Researcher: The target is the molecular chaperone TorD from Laribacter, with this sequence: MTHAAAAAGQPSHQDVPLARERAALYAWFATVYAEEMPEDRLAGWLGHGADPLLQALADGGMDHEVQAVRHSLEAMAGIPDVQLELAADYAQCFLLDARSSAPLYASCYQPETAPRLFGATADHLAAYMASHDLRTDPDCREPMDHLAMELELLSWMILNDPPAAHEMQQALLAWLPAFNERCQSIANRFGFYPAITALLLKVVLNDHDG

The starting design is a 73-residue minibinder: MDEEKLEEKKEEIREYLDELIEEAEEEGNEVKYDLIDARRHLVNSRIRSIEYLEHMFNPFMFLMRKFGGLPED

Backbone model:
């Protein structure tokens, strides 16, 4: 069993190498949501460059979710302008209005009348990052509850603040199931983003429960 | 100063990745695609601290070495 597969389940307080693997996995997922799939990265995936990572996750009990990702990649084979078509899927899944897409922000899945939850999520994360010298461009006022940002922070927390990482996983699990359900309902060409999202949810569930 | 150190660190990482990309291209190693993506990410990074930059760089390197076919140092 590889460390990527193990990241899902085993509590370990002694293992900086295992923590590094968990942190790397979340950082990797963050890059999937941060932007449309870049052409070079897609070329690597279509050339089977992700197969060892995907197989490690499948061996770790996520075969079902990994097969969905593999099937989505197979659907891309031979498609003209495939990067542009996959970018359209990204927009369809995440960037249209809230009724037509699955927005990438935790605040979009909160109860409407819970201002402390909404404000605490974004403001709390921003304050946390500042207190640990994880500064971002002050002229770029991105919401800190964007999924990519939360996954990047979780990756850092796993290495540097494990109790906070556990709390962050709980916060993610408060909304990722609804996010995943919504992503599954959106028509898109390849099914890549619904598949990768189901995989992410399973990774977080297994890692948190361990 | 903080800005100058950060840009120096970004350039150091960029040069290192450029060297690895050249090696991967010469060997026909498909990890070159992941290396190019990592370099692009660092250029687009909104990160303003060296610790956070190194944190994002290290996971890319780890995954590429463990799963992507990049040789160990």
């Amino acid at each position: 069993m590889t460390h990527a597969a193990a990241a899902a389940g085993q509590p370990s307080h002694q293992d900086v190498p295992l923590a590094r693997e968990r942190a790397a996995l979340y950082a990797w997922f963050a890059t999937v949501y941060a932007e449309e799939m870049p052409e070079d990265r897609l070329a690597g995936w279509l050339g089977h460059g992700a197969d060892p990572l995907l197989q490690a996750l499948a061996d770790g009990g996520m075969d079902h979710e990994v097969q969905a990702v593999r099937h989505s990649l197979e659907a891309m084979a031979g498609i003209p302008d495939v990067q542009l078509e996959l970018a359209a899927d990204y927009a369809q899944c995440f960037l249209l209005d809230a009724r037509s897409s699955a927005p990438l922000y935790a605040s979009c899945y909160q109860p409407e009348t819970a201002p402390r939850l909404f404000g605490a999520t974004a403001d709390h994360l921003a304050a946390y990052m500042a207190s640990h010298d994880l500064r971002t461009d002050p002229d770029c006022r991105e919401p800190m509850d964007h999924l990519a940002m939360e996954l990047e922070l979780l990756s850092w927390m796993i290495l540097n603040d494990p109790p906070a990482a556990h709390e962050m996983q709980q916060a993610l699990l408060a909304w990722l199931p609804a996010f995943n359900e919504r992503c599954q309902s959106i028509a898109n060409r390849f099914g890549f983003y619904p598949a990768i999202t189901a995989l992410l949810l399973k990774v977080v569930l297994n890692d948190h429960d361990g | 100063m903080d800005e100058e150190k950060l840009e120096e660190k970004k350039e150091e990482i960029r040069e290192y990745l450029d060297e690895l990309i050249e090696e991967a291209e010469e060997e026909g190693n498909e990890v070159k695609y992941d290396l190019i993506d990592a370099r692009r990410h660092l250029v687009n990074s909104r990160i303003r601290s060296i610790e956070y930059l190194e944190h994002m760089f290290n996971p890319f390197m780890f995954l590429m070495r463990k799963f992507g076919g990049l040789p160990e140092d």

Where is the site?

Modeller: It spans helical surfaces around target A24, R41 and E152, and a loop around D133 to D137. All structures and binding outcomes here come from prediction, and none is measured.

Researcher: Do M to S at position 56 and K to A at position 66 together gain affinity?

Modeller: No, predicted affinity falls. Binder M56 rests against target E152, and binder K66 forms a salt bridge with target E21, both in the binder's third helix. The variant has no reliable pose. Lost packing, lost charge pairing or both could be responsible.

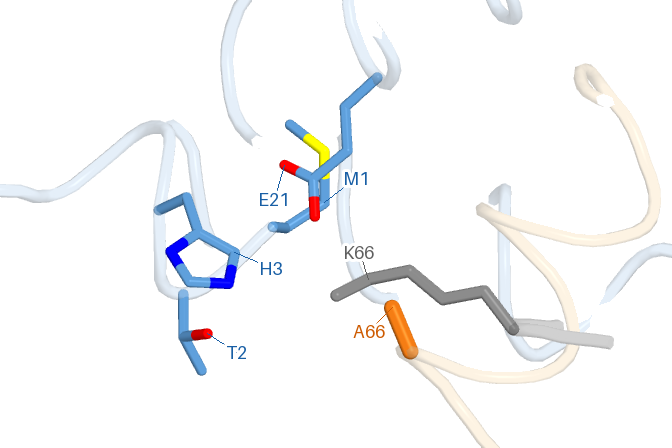
K to A at position 66 near target E21, with the old side chain gray, the new one orange and target residues blue. Each close-up shows one of several predicted models, with close polar atoms joined by dashes; the text counts only contacts that most of the models share.

Researcher: Relative to the incumbent, still the starting design, would Y to A at position 33 with R to K at position 48 raise or lower binding?

Modeller: Lower it, most likely. Y33, in the binder's second helix, covers target D40, A43 and G44. Binder loop residue R48 makes a backbone hydrogen bond with target R135 and touches T136 to P138. The variant cannot be placed confidently, and the two effects are inseparable here.

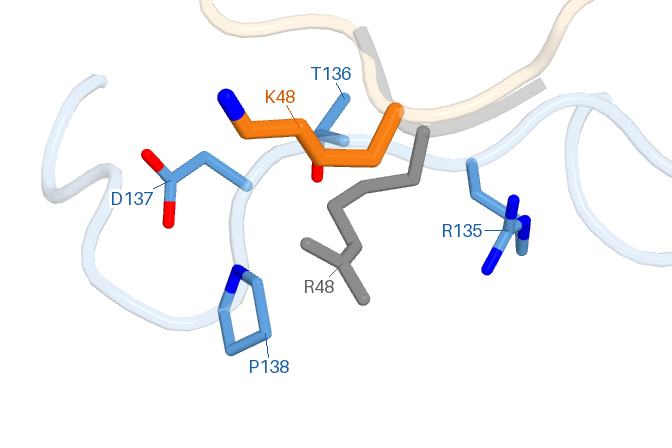
R to K at position 48, beside target R135 to P138.

Researcher: True or false: Y to K at position 33 alone would cost binding.

Modeller: True, the predicted loss is large, with no dependable pose. A flexible, charged lysine probably substitutes poorly for a ring lying over the target's small A43 and G44.

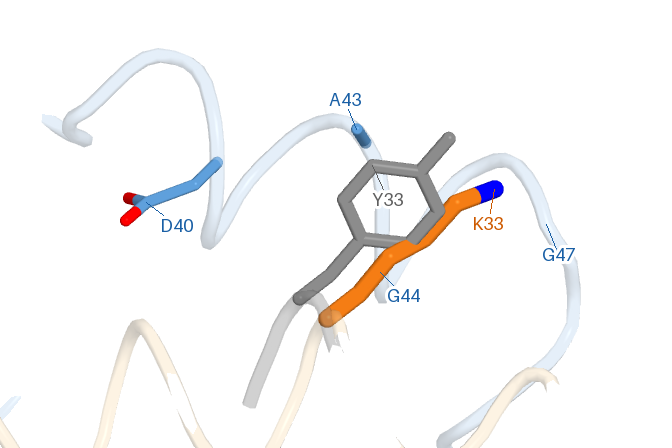
Y to K at position 33, near target D40, A43 and G44.

Researcher: How do D to H at position 34 and H to W at position 41 affect the favourability of binding?

Modeller: It goes up greatly in the prediction, and this variant becomes the incumbent. Binder D34 has no stable contact, whereas H34 meets target G44. Binder H41 touches target T31, but W41 finds no consistent partner. Removing an acid near an acidic target surface may help, though these contacts hardly explain so large a gain.

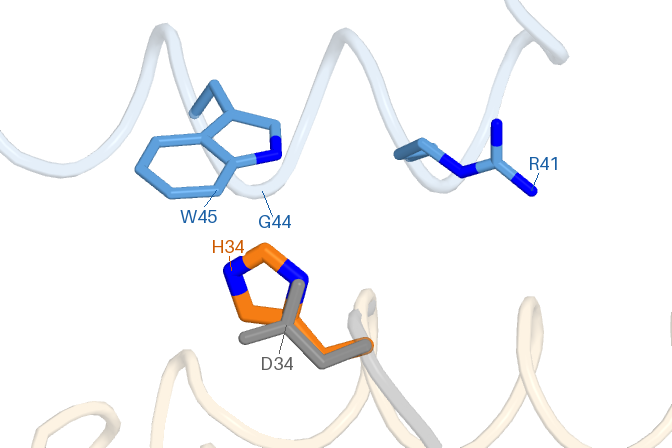
D to H at position 34, near target R41, G44 and W45.

Researcher: Better, worse or tie: Y to E at position 33 with H to R at position 55?

Modeller: Far worse, as modelled, with no trustworthy pose. Binder Y33 again gives up its ring over target A43 and G44. Binder H55 hydrogen bonds to target S155 and the W156 backbone and lies against L159, an arrangement the longer arginine may be unable to copy.

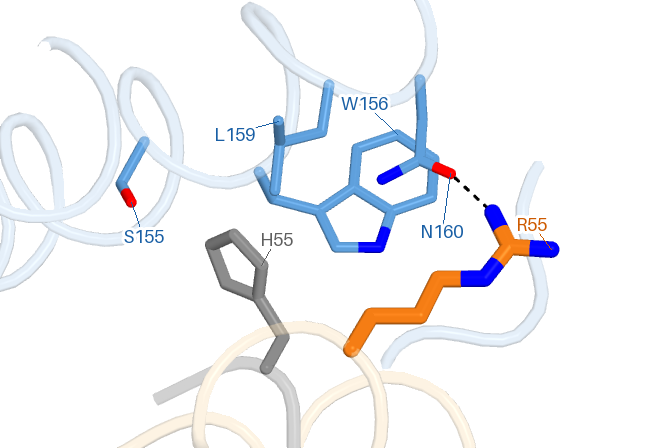
H to R at position 55, near target S155, W156 and L159.

Researcher: Is F to L at position 62 a gain-of-affinity replacement?

Modeller: No, computed affinity drops sharply. Binder F62, in the third helix, lies against target E21 and A24, and with leucine the pose becomes uncertain. A broad, flat ring seems to matter beyond being hydrophobic.

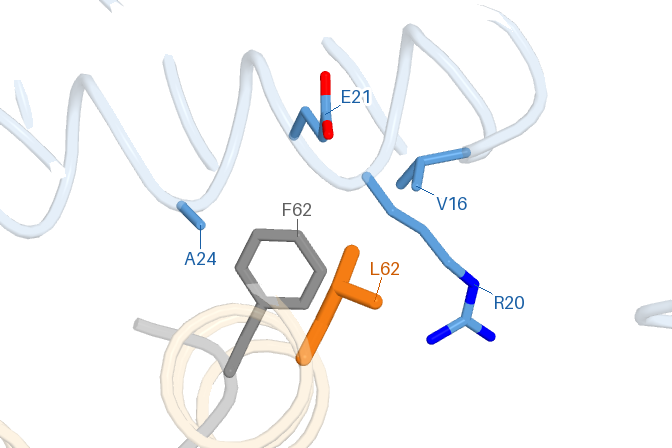
F to L at position 62, near target R20, E21 and A24.

Researcher: Would Y to H at position 33 with L to I at position 63 raise or lower binding?

Modeller: Neither, most likely, so the incumbent stays. Binder H33 keeps target A43 but loses G44, while binder I63 keeps target A24 and trades W28 for L53. Histidine may be tolerated because it is still a ring.

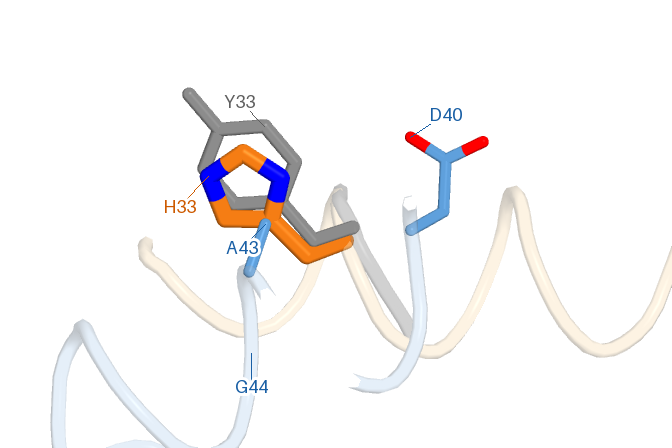
Y to H at position 33, near target D40, A43 and G44.

Researcher: True or false: E to D at position 30 with Y to E at position 52 would cost binding.

Modeller: True, predicted binding falls steeply and no pose is convincing. Binder E30 touches target G47. Binder Y52 nestles against target M129 and L134 and hydrogen bonds to E152. Glutamate there would plausibly lose packing and repel E152, although the replacement at 30 may contribute.

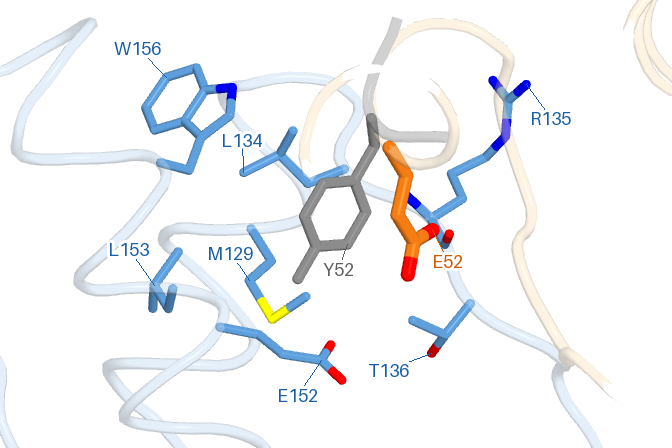
Y to E at position 52, with the variant laid onto the earlier design's pose, near target M129, L134 and E152.

Researcher: What does P to I at position 59 do to the favourability of binding?

Modeller: It is predicted to rise, giving a new incumbent. Binder P59 sits on target A24 and A27, and I59 sits on A23 and A24. Isoleucine offers these alanines more hydrophobic surface and restores a backbone NH to the third helix, either of which could help. Binder W41 also gains a hydrogen bond to target E152.

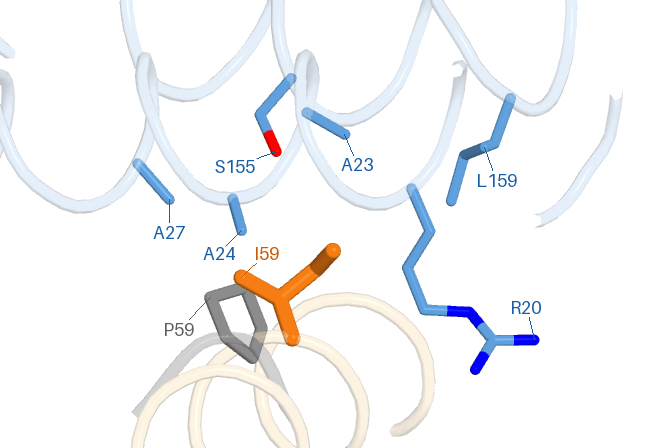
P to I at position 59, near target A23, A24 and A27.

Researcher: How would you tag R to Q at position 46 with F to Y at position 62?

Modeller: A predicted tie, so neither is kept. Binder Q46 preserves the backbone hydrogen bond with target D137, which needs no particular side chain. Binder Y62 covers target R20, E21 and A24 just as phenylalanine does, consistent with a preference for a ring.

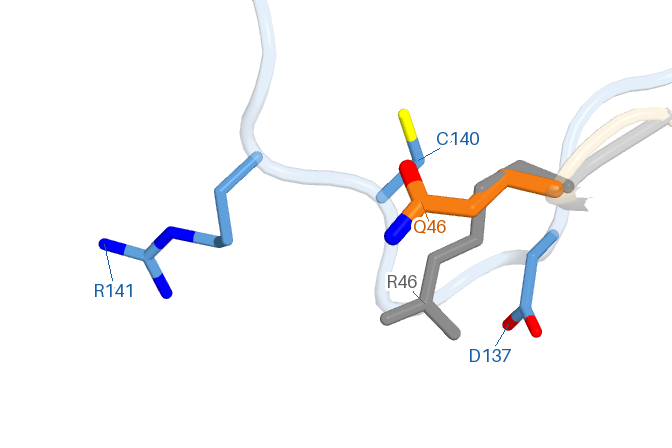
R to Q at position 46, near target D137 and C140.

Researcher: Do D to W at position 37 and F to Y at position 60 gain affinity?

Modeller: No, modelled affinity is about the same, and the incumbent stands. Binder position 37 exchanges its salt bridge with target R41 for packing on T31, P38 and R41 and a hydrogen bond to E35. Binder Y60 keeps target T31 and adds A27. The gains may merely offset the lost charge pair.

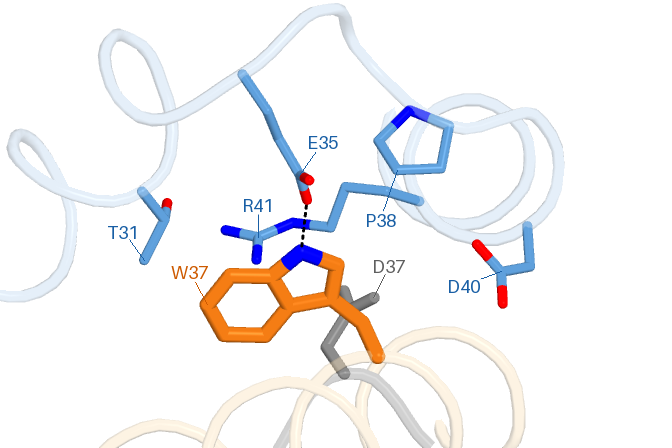
D to W at position 37, near target T31, E35, P38 and R41.

Researcher: Would A to F at position 38 with E to P at position 51 raise or lower binding?

Modeller: Raise it, most likely, and both are carried forward. Binder position 38 has no steady partner before or after, and binder P51 only grazes target D133, where glutamate made no lasting contact. Binder R40 regains a salt bridge with target E35, while W41 loses its hydrogen bond. The contacts leave the gain largely unexplained.

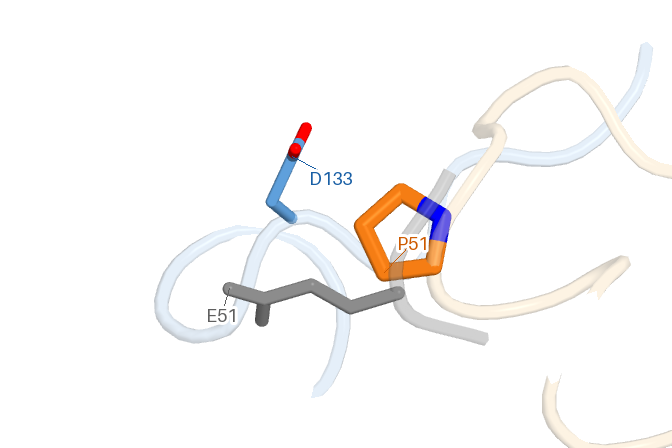
E to P at position 51, near target D133.

Researcher: True or false: R to F at position 40 with R to M at position 46 would cost binding.

Modeller: True, and the expected loss is large. The binder shifts. Its F40 touches target T31, P38 and R41 but cannot keep the E35 salt bridge. Its M46 leaves target D137 for A148, M149 and E152. The new packing apparently cannot make up for the lost pairings.

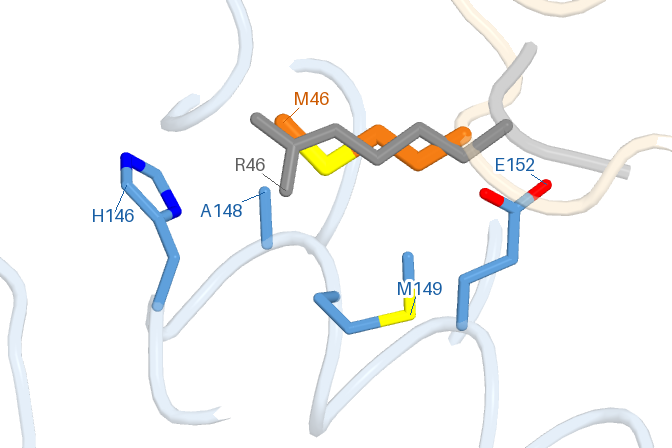
R to M at position 46, with the old binder laid onto the new pose, near target A148, M149 and E152.

Researcher: How is the favourability of binding affected by R to M at position 39 with R to K at position 48?

Modeller: It goes up in the prediction, making this the incumbent. Binder position 39 has no consistent contact either way. Binder K48 retains the backbone bond with target R135 and adds a salt bridge to D137. The pose shifts: binder Y33 leaves target A43 and G44, binder V31 reaches target G49 and P52, and binder H34 hydrogen bonds to target W28. Neither replacement can take sole credit, but the earlier loss with K48 may well have come from the accompanying alanine at 33.

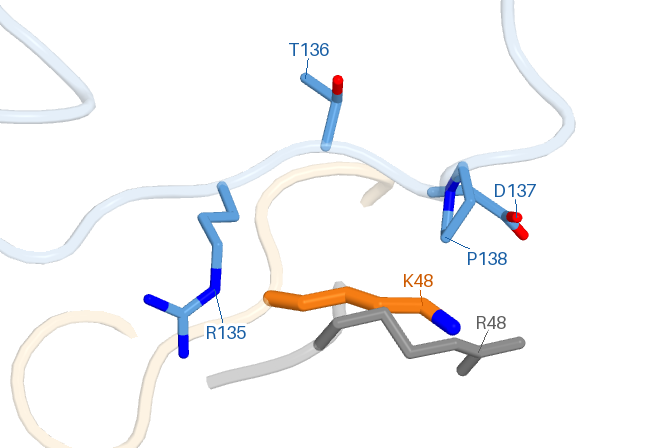
R to K at position 48, near target R135 and D137.

Researcher: Better, worse or tie: D to E at position 37?

Modeller: A computed tie, and aspartate stays. Binder E37 still touches target R41 but loses the salt bridge, and remains near the like-charged D40. Binder Y33 regains target A43 and G44, perhaps compensating.

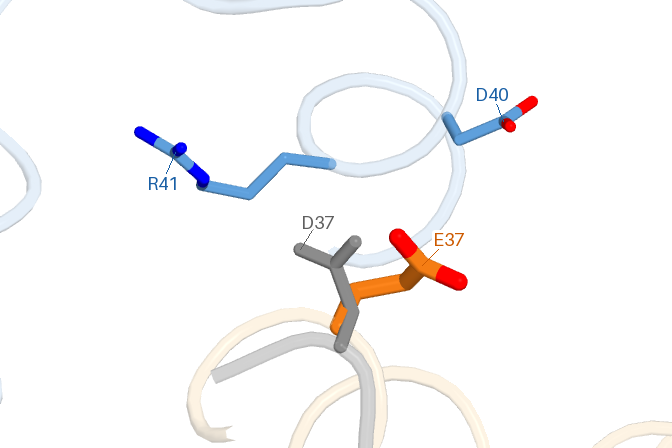
D to E at position 37, near target D40 and R41.

Researcher: Do K to Y at position 48 and H to N at position 55 gain affinity?

Modeller: No, they reduce predicted affinity. Binder Y48 keeps the backbone bond with target R135 but loses the D137 salt bridge. Binder N55 touches only target L159, giving up histidine's hydrogen bonds to S155 and W156. Either loss could matter.

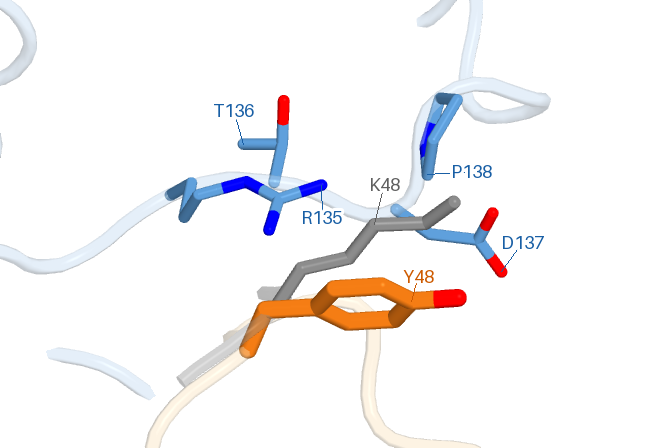
K to Y at position 48, near target R135, D137 and P138.

Researcher: Which design is best overall?

Modeller: The incumbent, with H34, F38, M39, W41, K48, P51 and I59. It has a confident interface and is predicted to bind far better than the start: MDEEKLEEKKEEIREYLDELIEEAEEEGNEVKYHLIDFMRWLVNSRIKSIPYLEHMFNIFMFLMRKFGGLPED

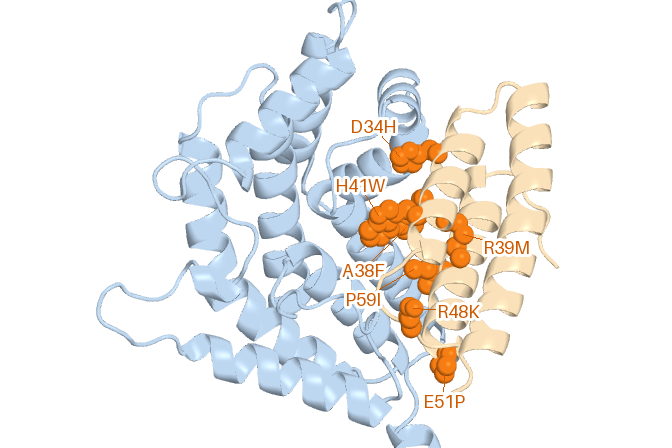
The final complex, with the target pale blue, the binder pale orange and side chains that differ from the start as orange spheres.

Researcher: What does this target want from a binder?

Modeller: In the binder's third helix, the predictions favor an aromatic ring at 62 and isoleucine over proline at 59, facing the target's R20 to A24 stretch. With less direct evidence, they favor Y52 and H55 hydrogen bonding to target E152 and S155, and K66 pairing with E21.

The binder's loop pairs backbones with target R135 and D137, with lysine at 48 adding a salt bridge. In the final pose, binder H34 bonds to target W28, and the bulky binder F38 and W41 cover the surface around target T31, though none was changed alone. Binder position 37 is comparatively tolerant.

The predictions argue against leucine at 62 and, in the earlier pose, losing the ring at 33. From paired replacements, they also caution against an acid at 52, replacing H55, and making 40 and 46 hydrophobic together.